Biochemist: The target is a GSKIP domain-containing protein from Kwoniella.

Its sequence is: MSSPNINILLNPIPEVRAALSSNAFGISSSRIIEETSFPITAEDVESVKRESSSSGVTSTRVVGRMQIRLLSEEGTIGVKLDRSGWTLESADESSSMRAKIDTTYESLETLLIDISPAYVKAMNDEIWKRFGIEKGDSGDHVEDVAAQTGHTQETDI

The starting minibinder is: SEAERLKNELKSLVVELSALSQEKNIDEKATFSVFSRIEVAGKKLAKIYKDAGIVDQEFKDILFWTVLRGAYLKKKNPKFADSLEAAKTLHRNS

Predicted starting complex, target first:
């Protein structure tokens, strides 16, 4: 589960990068839009840190912006991460997703679940890919490792 | 081993949770039961790994997918909110 750090957000870019990486299974591609994100430089991160140390809350200046190309011709969306959460900022002009613009979600995952049927299908397919073959004793490839000639490769117990 | 048994059980449970979530009419009783069994087995395995100082990425992945499927289930039926929060806590502590 990729969620922003809910305490105090100082640098949104690592959080955005982690969320996009965790969700790669369910999107076509993504891009972090540094030119409209803040802070980017180490100096600006330190400035935000000082501000938040004084205020005790996440700076209103903190924003991480990204563009996400969705699966199955669902188009491209713009998303921001700030102290309010993950907000859908834009969608293609002809997209029904435009009705959800300005909706804020707890995580990138809940945003994608709400707007992208292809994401939900990919999630289901990924679960089956990862765990469906090994259900019961169908993990023959694991047996290849356990059948190694090293006499003590006992994997049970 | 007990750890391997529990992990295999968790793999089966997350697949079952996914299958239940795909039904046109979600069987609430069965879905609550699967979440509960995930919580029980997951807590046991987490304790085993914590006591042994073991980090198991596959275990963390199983819990990640449980949380993700739980988020989908909660969106369809708010009654699953507590189940989702329990899964999130388990994942965080794994």
């Amino acid at each position: 589960m990729s969620s922003p750090n809910i305490n105090i957000l100082l640098n949104p870019i690592p959080e955005v990068r982690a969320a996009l990486s965790s969700n790669a299974f369910g999107i076509s591609s993504s891009r972090i839009i540094e030119e409209t994100s803040f802070p980017i430089t180490a100096e600006d991160v330190e400035s935000v840190k000082r501000e938040s140390s004084s205020s005790g809350v996440t700076s209103t200046r903190v924003v991480g912006r990204m563009q996400i190309r969705l699966l199955s011709e669902e188009g491209t969306i713009g998303v921001k991460l700030d102290r309010s959460g993950w907000t859908l900022e834009s969608a293609d002009e002809s997209s029904s997703m435009r009705a959800k613009i300005d909706t804020t979600y707890e995580s990138l995952e809940t945003l994608l679940i709400d707007i992208s049927p292809a994401y939900v299908k990919a999630m289901n397919d990924e679960i089956w890919k990862r765990f469906g073959i090994e259900k019961g004793d169908s993990g023959d490839h694991v047996e290849d490792v356990a059948a190694q000639t090293g006499h003590t490769q006992e994997t049970d117990i | 081993s007990e750890a391997e048994r529990l992990k295999n059980e968790l793999k089966s449970l997350v697949v079952e949770l996914s299958a239940l979530s795909q039904e046109k009419n979600i069987d609430e009783k069965a879905t609550f039961s699967v979440f509960s069994r995930i919580e029980v087995a997951g807590k046991k395995l987490a304790k085993i790994y914590k006591d042994a100082g073991i980090v198991d990425q596959e275990f963390k992945d199983i819990l990640f997918w449980t949380v993700l499927r739980g988020a989908y289930l909660k969106k369809k039926n708010p009654k699953f909110a507590d189940s989702l929060e329990a899964a999130k806590t388990l994942h965080r502590n794994s």

Structural biologist: Every structure and binding outcome here is computed rather than measured.

Biochemist: Is the variant taking binder alanine 71 to isoleucine a stronger or weaker binder than the start?

Structural biologist: Stronger, by prediction, so it becomes the baseline. On helix 3, Ala71 only grazes target Thr110 and Ile113, whereas isoleucine packs against both, and the binder shifts position. The larger hydrophobic side chain probably fills space that alanine leaves empty.

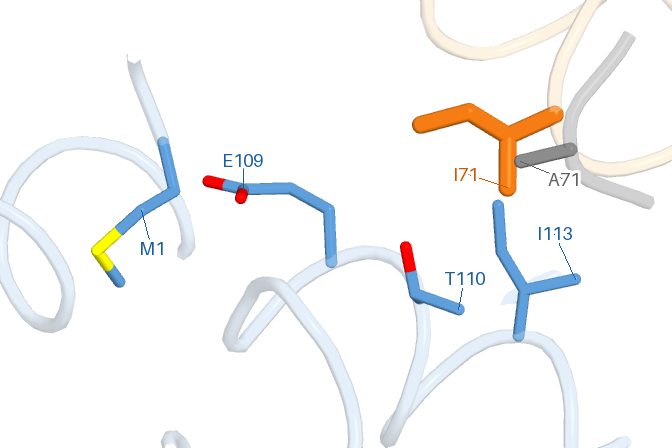
Alanine 71 to isoleucine, with the old side chain gray, the new one orange, and target residues including Thr110 and Ile113 blue. Here and below, any dashes link polar atoms that lie close in one sampled model; the text goes by what most predictions agree on, which may be fewer bonds.

Biochemist: Is the interaction likely to be reinforced by taking that isoleucine 71 to tryptophan?

Structural biologist: No, it is predicted to be undermined, so Ile71 stays. Tryptophan keeps target Thr110 but trades Ile113 for Glu106 as the pose moves. Its broad ring may be too bulky to settle against Ile113.

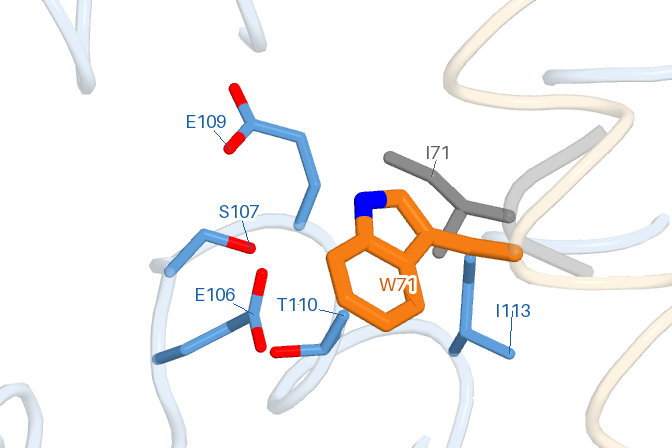
Isoleucine 71 to tryptophan, beside target Glu106, Thr110 and Ile113.

Biochemist: Is the glutamate 4 to lysine variant going to bind worse?

Structural biologist: No, about equally in the model, and the baseline stands. Glu4, on helix 1, has no steady partner, while lysine reaches target Asp156 in a shifted pose. That contact appears to add little despite the opposite charges.

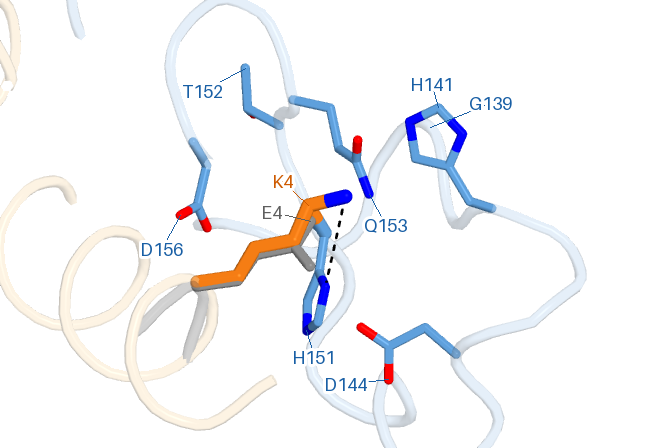
Glutamate 4 to lysine, with the old binder overlaid on the new pose near target Gln153 and Asp156.

Biochemist: Does aspartate 61 to glycine make a stronger or weaker binder?

Structural biologist: Neither, it is predicted to match the baseline, which keeps Asp61. Glycine removes a salt bridge from helix 3 to target Arg130, while the pose changes and binder Phe64 meets target Phe25. Either the bridge matters little or the new packing offsets its loss.

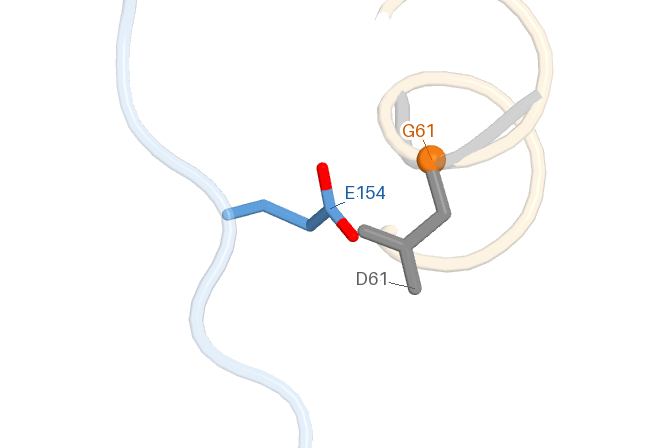
Aspartate 61 to glycine, with the old binder overlaid on the new pose near target Glu154.

Biochemist: Is leucine 68 to histidine likely to reinforce the interaction?

Structural biologist: No, the prediction is far worse, and Leu68 stays. This helix 3 leucine lies against target Phe25, Glu109 and Met123. Histidine keeps those partners and hydrogen-bonds to target Tyr119, while the pose shifts and binder Arg69 meets target Ile127. The contacts alone don't explain the drop, but a rigid, polar ring may be costly to bury among these mostly hydrophobic neighbours.

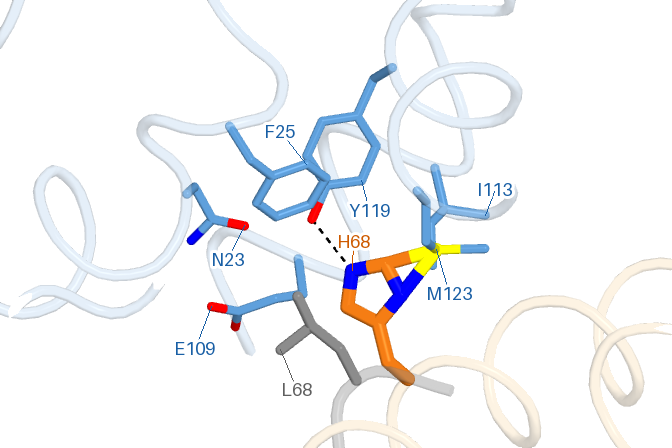
Leucine 68 to histidine, among target Phe25, Glu109, Tyr119 and Met123.

Biochemist: Is the tryptophan 65 to phenylalanine variant going to bind worse?

Structural biologist: No, it is expected to bind better, and Phe65 joins Ile71 in the baseline. The smaller ring on helix 3 gives up target Met123 but retains Phe25, Glu126, Ile127, Arg130 and Phe131. The binder resettles, bringing its Phe64 against target Ser22 and Glu109, and its Arg69 against target Ile127. A compact aromatic may let the helix sit more snugly.

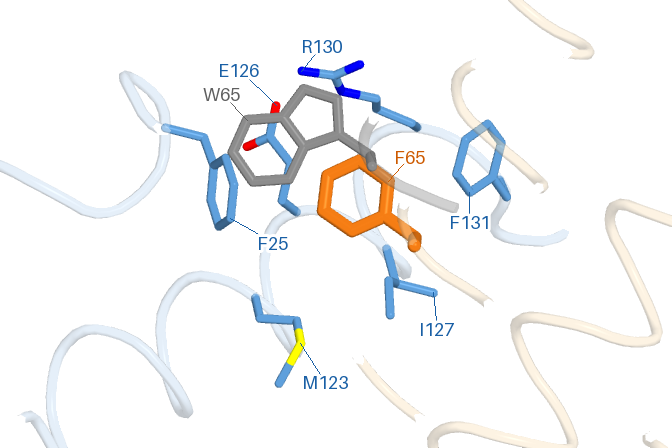
Tryptophan 65 to phenylalanine, among target Phe25, Met123, Ile127 and Phe131.

Biochemist: And phenylalanine 65 to isoleucine, stronger or weaker?

Structural biologist: Weaker, as modelled, so Phe65 remains. Of the ring's target partners, isoleucine holds only Ile127. In the altered pose, binder Tyr72 gains target Met123, but binder Glu58 approaches the like-charged target Glu134. Hydrophobicity alone seems insufficient without a ring's reach.

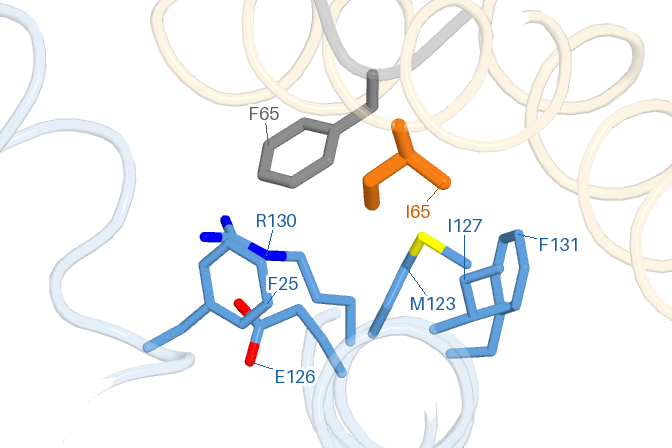
Phenylalanine 65 to isoleucine, facing target Phe25, Ile127, Arg130 and Phe131.

Biochemist: Would leucine 68 to threonine reinforce the interaction?

Structural biologist: No, predicted binding is much the same, and we keep leucine. Threonine loses target Phe25 but still touches Glu109 and Met123. Since a small polar residue is tolerated, histidine's trouble probably involves size or shape, beyond polarity alone.

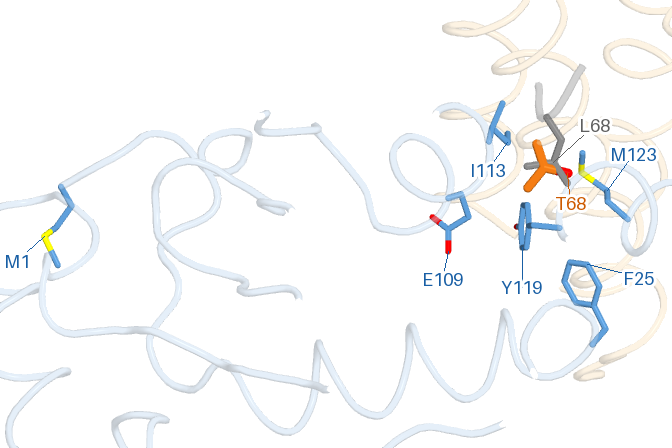
Leucine 68 to threonine, near target Phe25, Glu109 and Met123.

Biochemist: Will the isoleucine 54 to threonine variant bind worse?

Structural biologist: No, about equally by prediction, leaving the baseline unchanged. Neither side chain at this binder loop position holds a steady contact with the target, which may be why added polarity makes little difference.

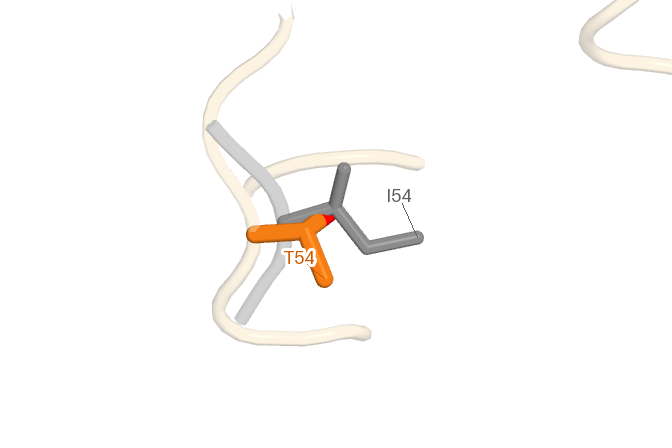
Isoleucine 54 to threonine, with the old binder overlaid on the new pose and no target residue close enough to draw.

Biochemist: Is phenylalanine 64 to threonine stronger or weaker than the baseline?

Structural biologist: Computed binding is weaker, so Phe64 stays. Its ring extends from helix 3 to target Ser22 and Glu109, whereas threonine finds no lasting partner. Binder Leu68 also loses target Phe25. A new hydrogen bond from binder Ser18 to target Asn124 apparently cannot repay the lost packing.

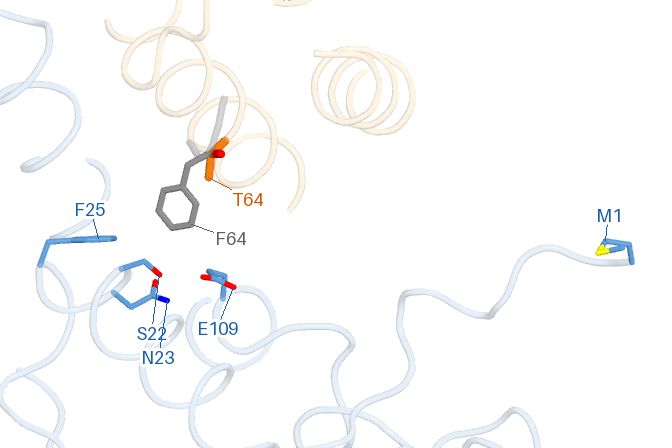
Phenylalanine 64 to threonine, beside target Ser22, Phe25 and Glu109.

Biochemist: Is the interaction likely to gain from serine 18 to asparagine?

Structural biologist: No, the model leaves it about as is, and Ser18 remains. Both residues rest on target Ile127 from helix 1, and asparagine adds a hydrogen bond to the backbone of target Asn124. That bond may merely replace one with water.

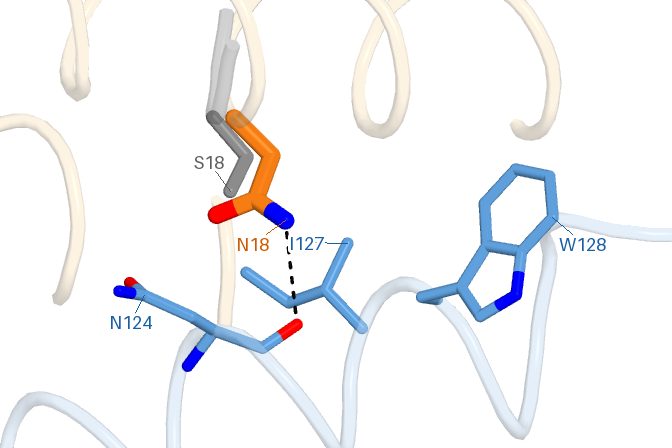
Serine 18 to asparagine, near target Asn124, Ile127 and Trp128.

Biochemist: Is valine 15 to tyrosine going to make binding worse?

Structural biologist: No, it is predicted to be about equal, so we retain valine. On helix 1, Val15 touches target Trp128 and Phe131, while tyrosine touches Trp128 and Gly132. Binder Lys75 also gains a hydrogen bond to the backbone of target Asp114. The exchanges seem to balance.

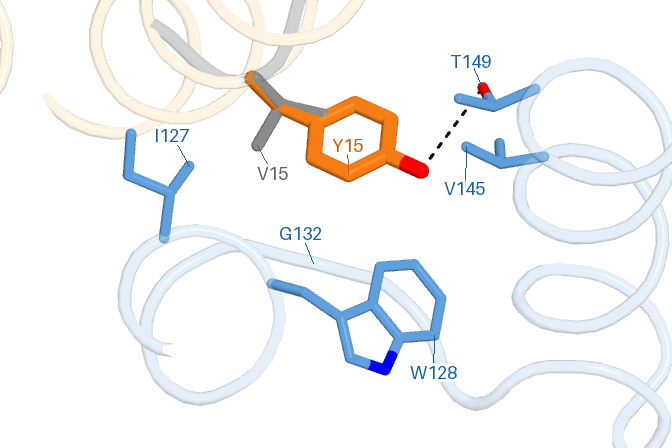
Valine 15 to tyrosine, with the old binder overlaid on the new pose near target Trp128 and Gly132.

Biochemist: Does aspartate 61 to glutamate strengthen or weaken binding?

Structural biologist: Neither, the prediction is on par, and Asp61 stays. Both acids form the salt bridge with target Arg130, so the extra length seems to offer nothing.

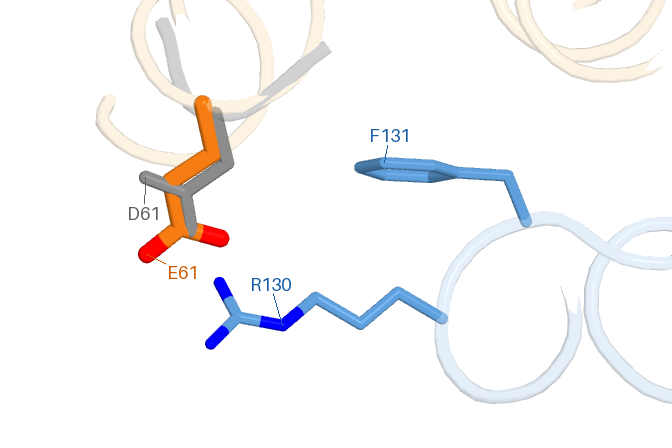
Aspartate 61 to glutamate, beside target Arg130 and Phe131.

Biochemist: Is glutamate 58 to histidine likely to reinforce the interaction?

Structural biologist: No, it is expected to stay much as it is, and the baseline holds. Either side chain leans on target Phe131 from helix 3, suggesting that this contact doesn't depend on a negative charge.

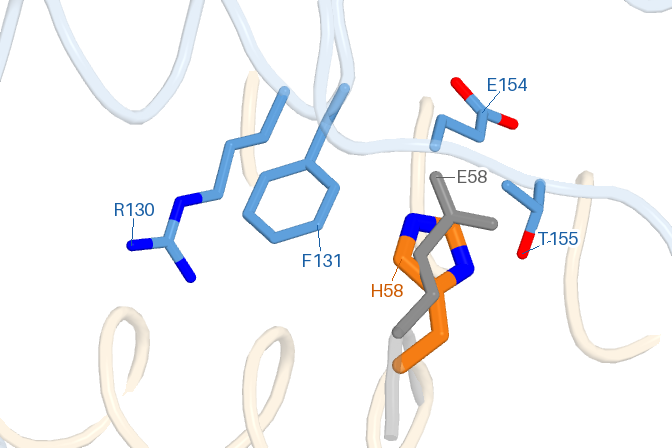
Glutamate 58 to histidine, near target Arg130 and Phe131.

Biochemist: Will the glutamine 57 to glutamate variant bind worse?

Structural biologist: No, about equally as computed, and the mutation isn't carried forward. Neither residue at this helix 3 position engages the target steadily, so the added charge probably goes unused.

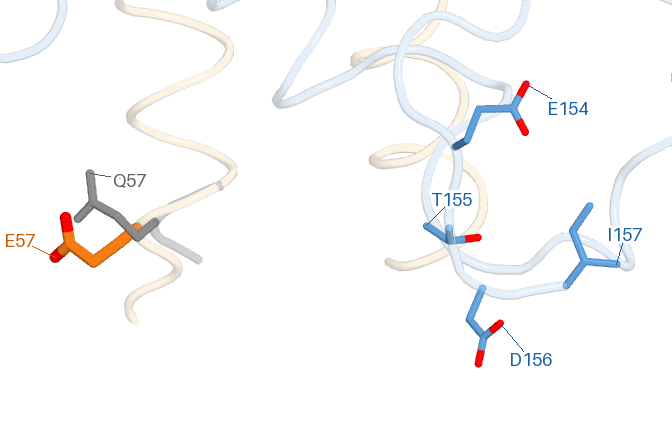
Glutamine 57 to glutamate, with target Glu154, Thr155, Asp156 and Ile157.

Biochemist: Which design comes out best overall?

Structural biologist: The baseline carrying alanine 71 to isoleucine and tryptophan 65 to phenylalanine. It is predicted to bind far better than the start, and its interface is modelled with confidence.

Its sequence is: SEAERLKNELKSLVVELSALSQEKNIDEKATFSVFSRIEVAGKKLAKIYKDAGIVDQEFKDILFFTVLRGIYLKKKNPKFADSLEAAKTLHRNS

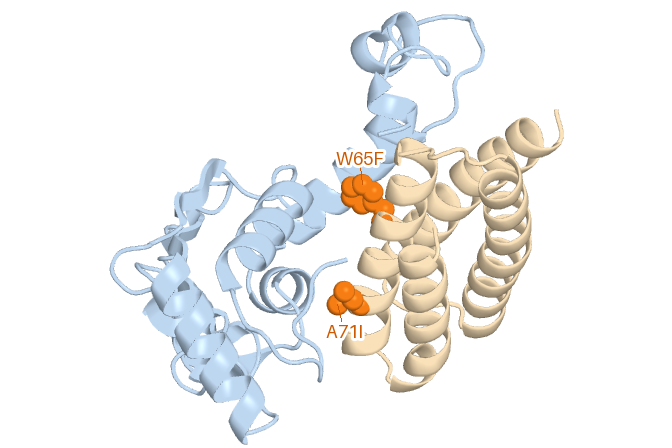
The whole final complex, with the target pale blue, the binder pale orange, and the mutated side chains Phe65 and Ile71 as orange spheres.

Biochemist: So what does this target want from a binder?

Structural biologist: The predictions favor well-fitted hydrophobic side chains along binder helix 3. Position 65 does best with a compact aromatic against target Phe25, Ile127 and Phe131, and position 71 with a medium, branched side chain against target Thr110 and Ile113. Position 64 prefers phenylalanine to threonine, while 68 accepts leucine or threonine.

Around these, binder Ile62, Arg69 and Tyr72 add packing, helix 1 covers target Ile127, Trp128 and Phe131, and binder Lys75 and Lys88 form salt bridges with target Asp114 and Glu106, respectively, though most of these positions go unvaried.

The predictions argue against tryptophan at 71, losing the ring at 64 or 65, and above all histidine at 68. Variants with extra hydrogen bonds or altered peripheral charges show no gain from those features alone, so shape and fit appear to come first.